# Antibody Fv design against the toxin ParE1/3/4

The binder, an antibody Fv, covered the N-terminal strand of the Sphingomonas toxin ParE1/3/4, the helix that follows it, and parts of a neighbouring helix and strand.

Target sequence: MTRSIWSASALADLGDIDRYFQDRSPDFARRVGASAIDAARLLADSPYLGPAFAGEIRKWSIRGTEYFILYRPVPDGVDIVRVMHSRRDTPHES

Starting design: VH: EVQLVESGGGLVQPGGSLRLSCAASGFTSSSSDSHWVRQAPGKGLEWVASIELGTGTTSYADSVKGRFTISADTSKNTAYLQMNSLRAEDTAVYYCARSIYYIDDDDDGIQRRDYWGQGTLVTVSS VL: DIQMTQSPSSLSASVGDRVTITCRASQSIGFSLAWYQQKPGKAPKLLIYSYSYLQSGVPSRFSGSRSGTDFTLTISSLQPEDFATYYCQQIDLGNGRWTFGQGTKVEIK

Predicted complex (target, then binder):
């Protein structure tokens, strides 16, 4: 039986996304949340599927969104560390 | 079976110090958060402090910031609350709690589980 | 700072009554609201998390809902064991801080 465990930071990230889109595009907010959960379930079954990001942390793009998951493989699944937006305005990309 | 047991409460004079402990047994996850919540006699619940065990990140209520320090020793599965410069208004039952958020194979959404201790009384009185 | 205003402060009801308790946030807080039950001399017990999901082992007569910044706990048919004080609790998603409402004492008439 595999499990994904969500950090307080990752839950805060989902809450921020929900709050931002609740008045703008509530359907999109729901899809991001559902897609993040589906991705976490996939990763719990295949923890090394995402490419390495930094140290033990791996990265997984959430299909159909501009968000990605940062996560860590653990013996019985994964720890979900963050849900972050891909940024086009980072210093080296803008 | 998960159990949380607080200890270290007692009577102390204003300006004094106490250290509370929250020992966990039967708990198998290192990714939970540890919390302290207090309740003054006849009053409501007041959050005091939290520590994210995986990162060491801490948070404090404004009423205790600078006086209280939360910490954890993950090898002993124990969280601590160091309370300095105690005041009469710190008199309360102090509860420790653990929270975990997870998804199992069959779940469609994020689940939550809480564990709470029995509380330990801190009395700050002359 | 987020404030949680809980109402009523207390209420009296008979067994079988429908009981409603409201918690209002001072600003939008998303989904991270919980409801706790506390009986005298006992630790709080989590009833509902993410404003509407029942914790395992909690009777189905308990339910939660959200409308904007107003959150509601409903007990559809009050039972004698539901005598308790109820608290809402919110996690501030930006800084990890918790906020409890001031509580609602439910007394049997």
């Amino acid at each position: 039986m595999t499990r994904s465990i969500w950090s307080a930071s990752a839950l805060a990230d989902l809450g921020d996304i929900d709050r931002y889109f609740q008045d703008r595009s509530p359907d999109f907010a729901r899809r991001v949340g559902a897609s993040a959960i589906d991705a976490a379930r996939l990763l719990a079954d295949s923890p090394y599927l995402g490419p390495a990001f930094a140290g033990e942390i791996r990265k997984w793009s959430i299909r159909g969104t501009e968000y990605f998951i940062l996560y860590r493989p653990v013996p019985d699944g994964v720890d979900i560390v963050r849900v972050m937006h891909s940024r086009r305005d980072t210093p080296h990309e803008s | 079976e998960v159990q949380l047991v607080e200890s270290g409460g007692g009577l102390v004079q204003p300006g004094g110090s106490l250290r509370l402990s929250c020992a966990a047994s039967g708990f198998t996850s290192s990714s939970s958060d540890s919390h302290w919540v207090r309740q003054a006699p006849g009053k409501g619940l007041e959050w005091v402090a939290s520590i994210e065990l995986g990162t060491g990140t801490t948070s404090y209520a404004d009423s205790v910031k600078g006086r209280f320090t939360i910490s954890a020793d993950t090898s002993k599965n124990t969280a601590y609350l160091q309370m300095n410069s105690l005041r009469a208004e710190d008199t309360a039952v102090y509860y420790c709690a653990r929270s975990i958020y997870y998804i199992d194979d069959d779940d469609d959404g994020i689940q939550r589980r809480d564990y709470w201790g029995q509380g330990t009384l801190v009395t700050v009185s002359s | 700072d987020i404030q949680m205003t809980q109402s009523p402060s207390s209420l009296s009801a008979s067994v079988g009554d429908r009981v409603t308790i409201t918690c209002r946030a001072s600003q939008s807080i998303g989904f991270s609201l919980a409801w706790y039950q506390q009986k005298p001399g006992k630790a709080p017990k989590l009833l509902i998390y993410s404003y509407s999901y029942l914790q395992s082992g909690v009777p189905s007569r308990f339910s939660g809902s959200r409308s904007g910044t107003d959150f509601t706990l409903t007990i559809s048919s009050l039972q004698p064991e539901d005598f308790a004080t109820y608290y809402c609790q919110q996690i501030d998603l930006g800084n990890g801080r918790w906020t409890f409402g001031q509580g609602t004492k439910v007394e049997i008439k």

All structures and outcomes were computed, and no statement about binding was checked by experiment. Residues are numbered sequentially along each chain, not by an antibody scheme. Each step made one change to the current lead, initially the starting design.

## 1. Light Phe31

This step put tryptophan in place of light Phe31, which rested against Gly15 in the target's first helix. The change was predicted to be tolerated, and the lead stayed. Tryptophan found no steady partner, suggesting that the Gly15 contact contributed little.

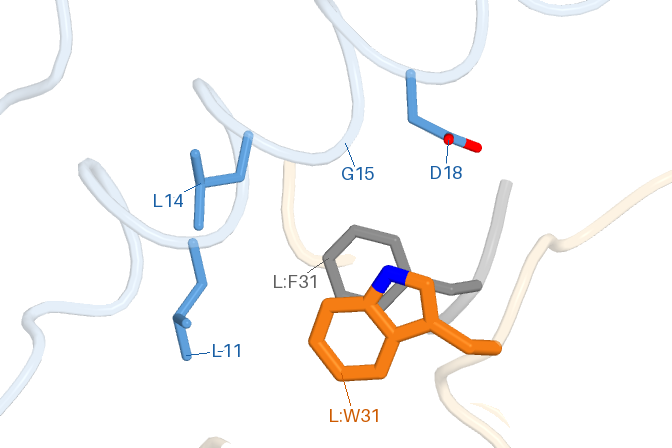
Tryptophan (orange) in place of light Phe31 (gray), with target Leu11, Leu14, Gly15 and Asp18 (blue). Each close-up shows one of several predicted models, with close polar atoms joined by dashes; the description keeps to bonds found in a majority of the models.

## 2. Heavy Gly109

Alanine went in place of heavy Gly109, a CDR-H3 residue that grazed target Ile37. Predicted binding was unchanged, so glycine remained. Alanine also only brushed Ile37, its methyl group apparently neither filling a pocket nor clashing.

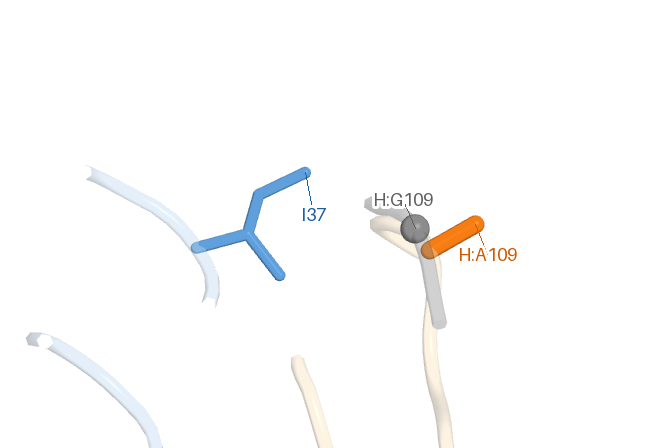
Alanine in place of heavy Gly109, beside target Ile37.

## 3. Light Phe31

Serine was tried in place of light Phe31, the ring lying on target Gly15. This was expected to make no real difference, and the lead held. Like tryptophan, serine had no lasting contact, so side-chain size seemed unimportant here.

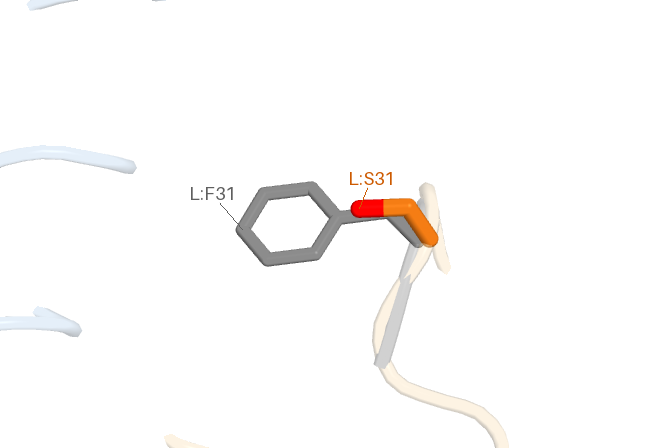
Serine in place of light Phe31, with the old binder overlaid on the new pose and no target residue near enough to draw.

## 4. Heavy Asp105

Tyrosine was put in place of heavy Asp105. The aspartate lay against target Met1 and hydrogen-bonded to Thr2 through both backbone and side chain, although it sat near the like charge of Asp45.

The variant was predicted to bind far more weakly and was dropped. Tyrosine merely grazed target Arg41, while heavy Ser31 lost its packing on Ile5 and light Leu93 lost Ala12. The bulky ring probably unseated the loop from the target's N-terminus, outweighing any relief of repulsion.

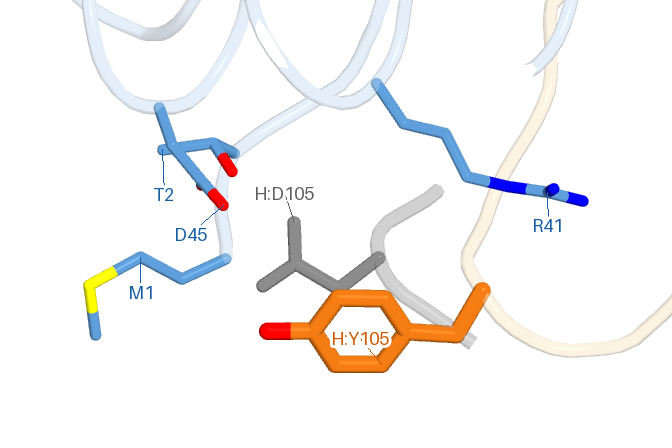
Tyrosine in place of heavy Asp105, with target Met1, Thr2, Arg41 and Asp45.

## 5. Heavy Asp108

Glycine came in place of heavy Asp108, which lightly touched target Ile37 and Arg41. The change was expected to hurt and was not kept. Glycine did form a backbone hydrogen bond to Arg41, but may have loosened the loop or removed useful negative charge near that arginine.

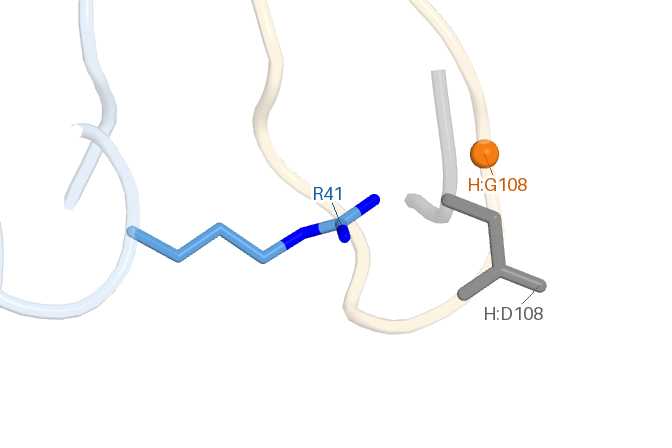
Glycine in place of heavy Asp108, near target Arg41.

## 6. Heavy Ile110

This step placed threonine in place of heavy Ile110, which nestled against a hydrophobic patch of target Trp6, Leu11 and Ile37. The change was predicted to be severely damaging and was discarded. The complex could no longer be modelled with confidence. Threonine, smaller and polar, probably covered that patch poorly.

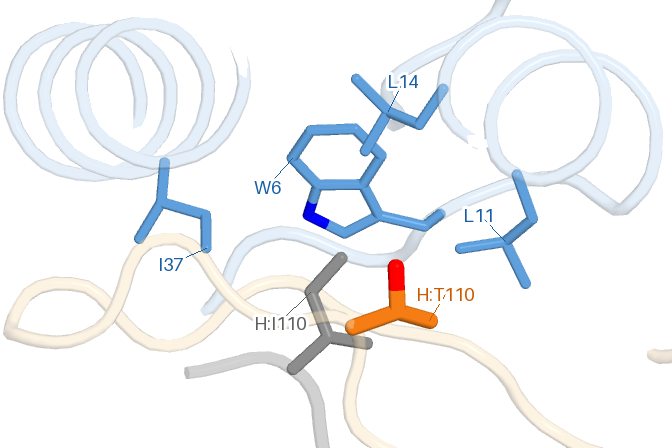
Threonine in place of heavy Ile110, overlaid on the earlier design's pose, with target Trp6, Leu11, Leu14 and Ile37.

## 7. Heavy Tyr101

Isoleucine was tested in place of heavy Tyr101, which paired backbone to backbone with target Trp6 and leaned on Leu11. It was expected to hurt badly, and the lead stood. No reliable binding arrangement emerged, so the cause was uncertain. A side chain branching right beside the backbone may have fitted poorly here.

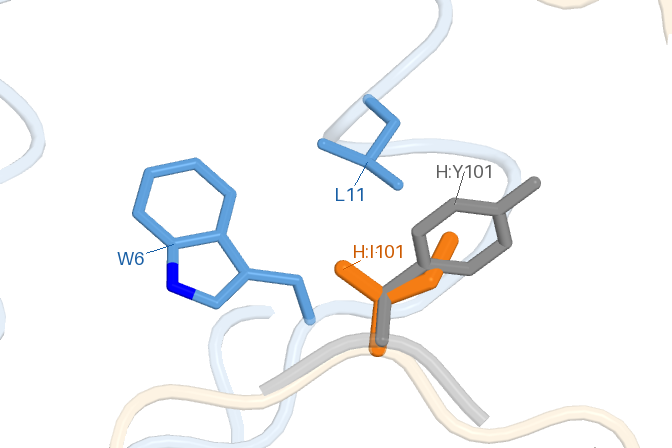
Isoleucine in place of heavy Tyr101, with target Trp6 and Leu11.

## 8. Heavy Tyr102

Tryptophan went in place of heavy Tyr102, which lay across Arg3 and Ile5 on the target's first strand. The variant was predicted to bind more weakly and was set aside. The larger ring kept Ile5 but lost Arg3, which may explain the decline.

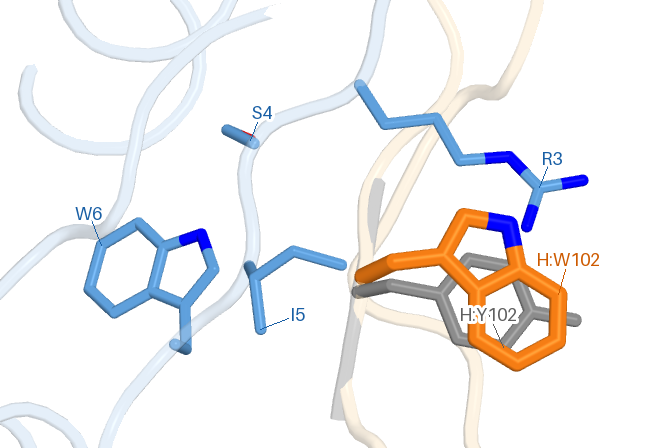
Tryptophan in place of heavy Tyr102, along target Arg3, Ser4, Ile5 and Trp6.

## 9. Heavy Ile103

Leucine was put in place of heavy Ile103, which paired with the backbone of target Ser4 and pressed against Trp6 and Ile37. The change was predicted to be advantageous, and this variant became the current lead.

Leucine kept the Ser4 bond and the Ile37 contact but gave up Trp6, and heavy Tyr102 lost Ile5. These contacts did not explain the gain, though leucine's shape may have suited the space between strand and helix better.

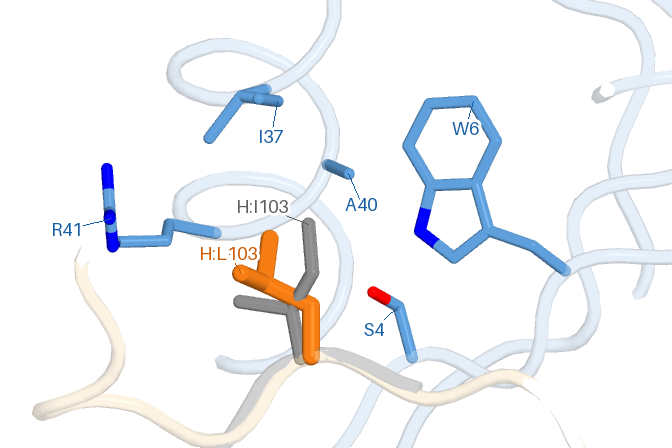
Leucine in place of heavy Ile103, with target Ser4, Trp6, Ile37, Ala40 and Arg41.

## 10. Heavy Asp107

Glutamate was tried in place of heavy Asp107, whose backbone hydrogen-bonded to target Arg41. The predicted effect was neutral, and aspartate stayed. The bond survived, as might be expected of one made by the backbone, although heavy Asp105 lost a hydrogen bond to Thr2.

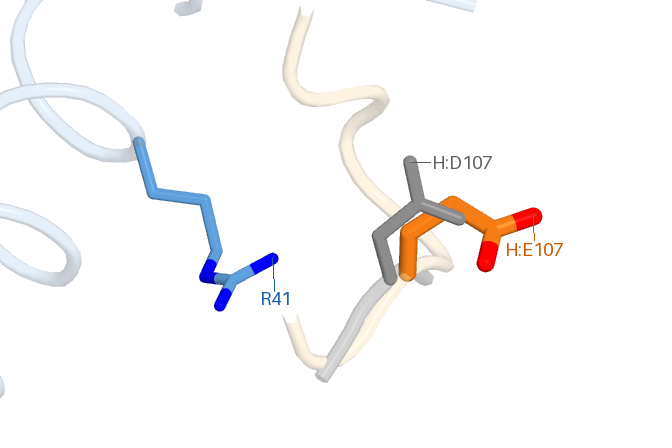
Glutamate in place of heavy Asp107, beside target Arg41.

## 11. Heavy Ser30

Arginine came in place of heavy Ser30, a CDR-H1 residue at the fringe of target Asp79. It was predicted to be tolerated, without displacing the lead. Arginine formed no salt bridge and only skimmed target Ile5. Heavy Glu52 gained a hydrogen bond to the Ala8 backbone while heavy Asp105 lost one to Thr2 and moved away from Asp45, shifts that perhaps cancelled out.

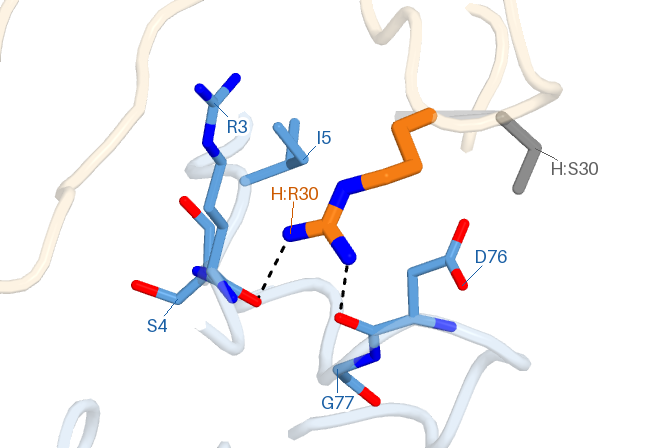
Arginine in place of heavy Ser30, with the old binder overlaid on the new pose, near target Arg3, Ser4, Ile5, Asp76 and Gly77.

## 12. Heavy Gly54

This step put isoleucine in place of heavy Gly54, a CDR-H2 residue with no stable target contact. The variant was predicted to bind more tightly and took over as the current lead.

Isoleucine settled against target Ile5, Ser7, Asp79 and Val81, and its backbone hydrogen-bonded to Arg72. Heavy Glu52 also gained packing on Ala8 and a bond to the Ser9 backbone. The hydrophobic side chain probably covered strand surface that glycine had left bare.

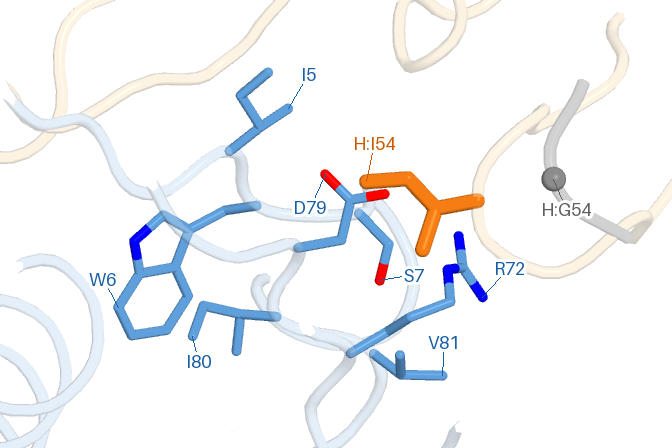
Isoleucine in place of heavy Gly54, with target Ile5, Ser7, Arg72, Asp79 and Val81 among the residues drawn.

## 13. Heavy Tyr102

Glutamate was tested in place of heavy Tyr102, which now rested only on target Arg3. It was expected neither to help nor to hurt, so tyrosine remained. Glutamate touched Arg3 and Ile5 and formed a salt bridge with Arg3, but heavy Asp104 lost its own bridge to that arginine. One ion pair seemed simply to replace another.

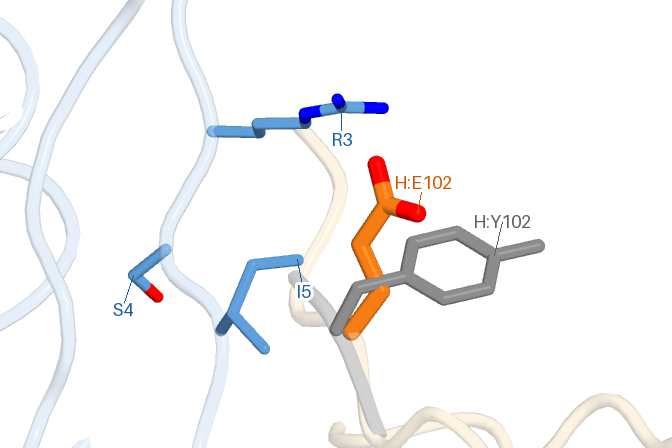
Glutamate in place of heavy Tyr102, with target Arg3, Ser4 and Ile5.

## 14. Heavy Tyr101

Aspartate went in place of heavy Tyr101, the partner of target Trp6 and Leu11. The change was predicted to be tolerated but offered no advantage, and the lead was retained. Aspartate preserved both the backbone pairing and the Leu11 contact, and light Ser28 reached target Arg19. The ring therefore seemed dispensable. Isoleucine's branching may have been the problem in step 7, although that test used an earlier lead.

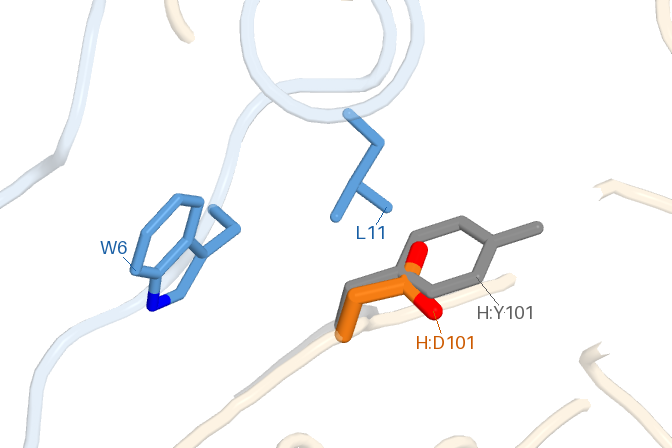
Aspartate in place of heavy Tyr101, with target Trp6 and Leu11.

## 15. Heavy Glu52

Aspartate was put in place of heavy Glu52, which lay on target Ala8 and hydrogen-bonded to the backbone and side chain of Ser9. The change was expected to help and was carried forward as the current lead.

Aspartate traded the Ala8 packing for a bond to its backbone and kept both Ser9 bonds. The shorter acid probably capped the start of the helix better, where backbone NH groups lie exposed. Nearby, heavy Ser30 took over the Ile5 and Asp79 contacts from heavy Ser31, heavy Ser32 bonded to the Trp6 backbone, and heavy Ile54 let go of Ile5.

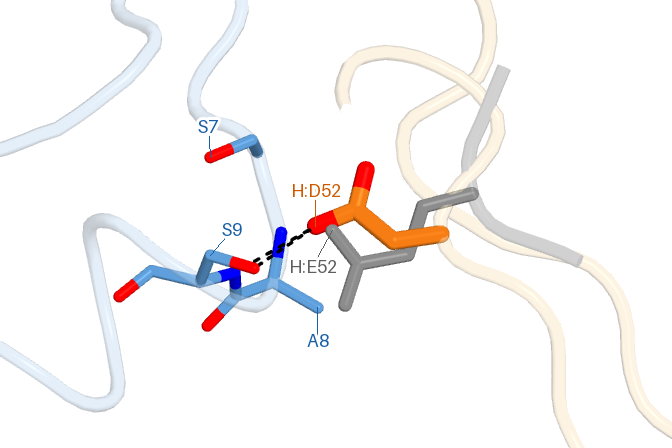
Aspartate in place of heavy Glu52, with target Ser7, Ala8 and Ser9.

## 16. Light Leu93

Histidine was tried in place of light Leu93, which sat on target Ala12 and Gly15. Predicted binding stayed level, and leucine was kept. Histidine held only Ala12, again suggesting that contact with Gly15 mattered little.

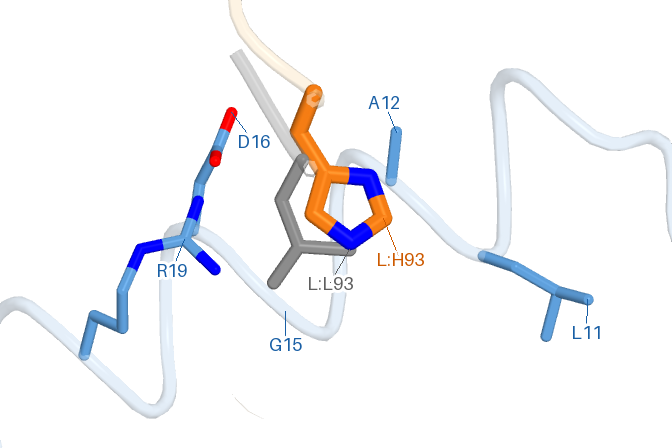
Histidine in place of light Leu93, with target Leu11, Ala12, Gly15, Asp16 and Arg19.

## 17. Heavy Asp33

Asparagine came in place of heavy Asp33, which rested against target Ala8. The change was predicted to be damaging and was rejected. Asparagine made no steady contact, and heavy Ser30 and Ser32 lost their holds on the target, although heavy Ile54 and Ile100 picked up Ile5. The negative charge may have helped position CDR-H1 near the positive end of the helix dipole.

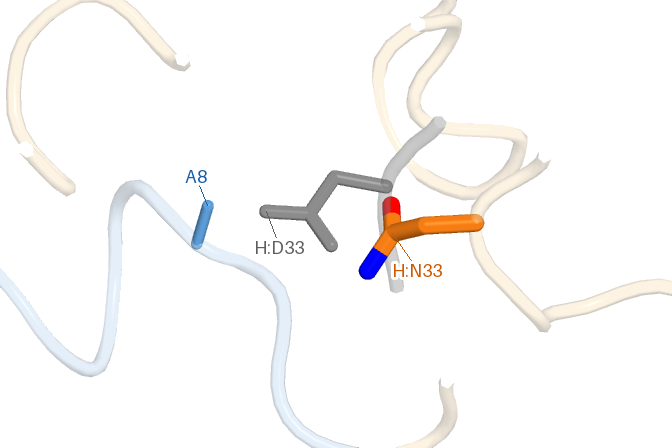
Asparagine in place of heavy Asp33, beside target Ala8.

## The final design

The best design was the lead from step 15, carrying heavy Leu103, Ile54 and Asp52. It was predicted to bind far more tightly than the start, with a confidently modelled interface.

Final design: VH: EVQLVESGGGLVQPGGSLRLSCAASGFTSSSSDSHWVRQAPGKGLEWVASIDLITGTTSYADSVKGRFTISADTSKNTAYLQMNSLRAEDTAVYYCARSIYYLDDDDDGIQRRDYWGQGTLVTVSS VL: DIQMTQSPSSLSASVGDRVTITCRASQSIGFSLAWYQQKPGKAPKLLIYSYSYLQSGVPSRFSGSRSGTDFTLTISSLQPEDFATYYCQQIDLGNGRWTFGQGTKVEIK

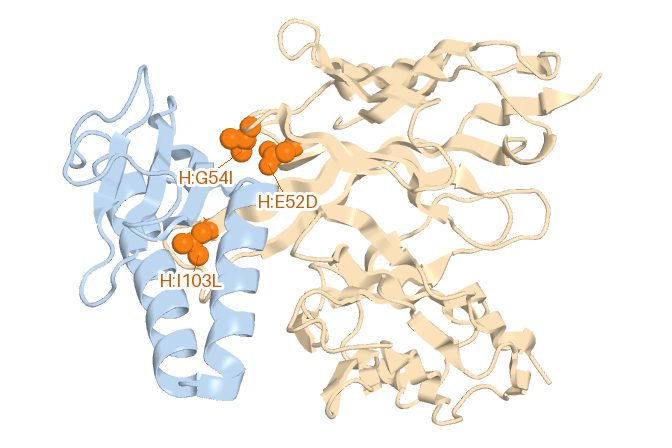
The final complex, with the target pale blue, the binder pale orange and side chains that differ from the start as orange spheres.

## What the target wanted from a binder

The predictions favored a CDR-H3 running along the target's first strand, with heavy positions 101 and 103 pairing with the backbones of Trp6 and Ser4. Hydrophobic side chains suited three sites: heavy Ile110 on Trp6 and Leu11, heavy Leu103 on Ile37 and Arg41, and heavy Ile54 on Ser7, Asp79 and Val81. Short acids were favored at heavy 33 and 52 beside Ala8 and Ser9, at heavy 105 beside Met1 and Thr2, and at heavy 108. Target Arg3 accepted a salt bridge, but offering a second acid added nothing.

The predictions argued against threonine at heavy 110, isoleucine at 101, tyrosine at 105 and, less strongly, tryptophan at 102, glycine at 108 and asparagine at 33. Light positions 31 and 93, facing the first helix, accepted every change tried without a predicted gain.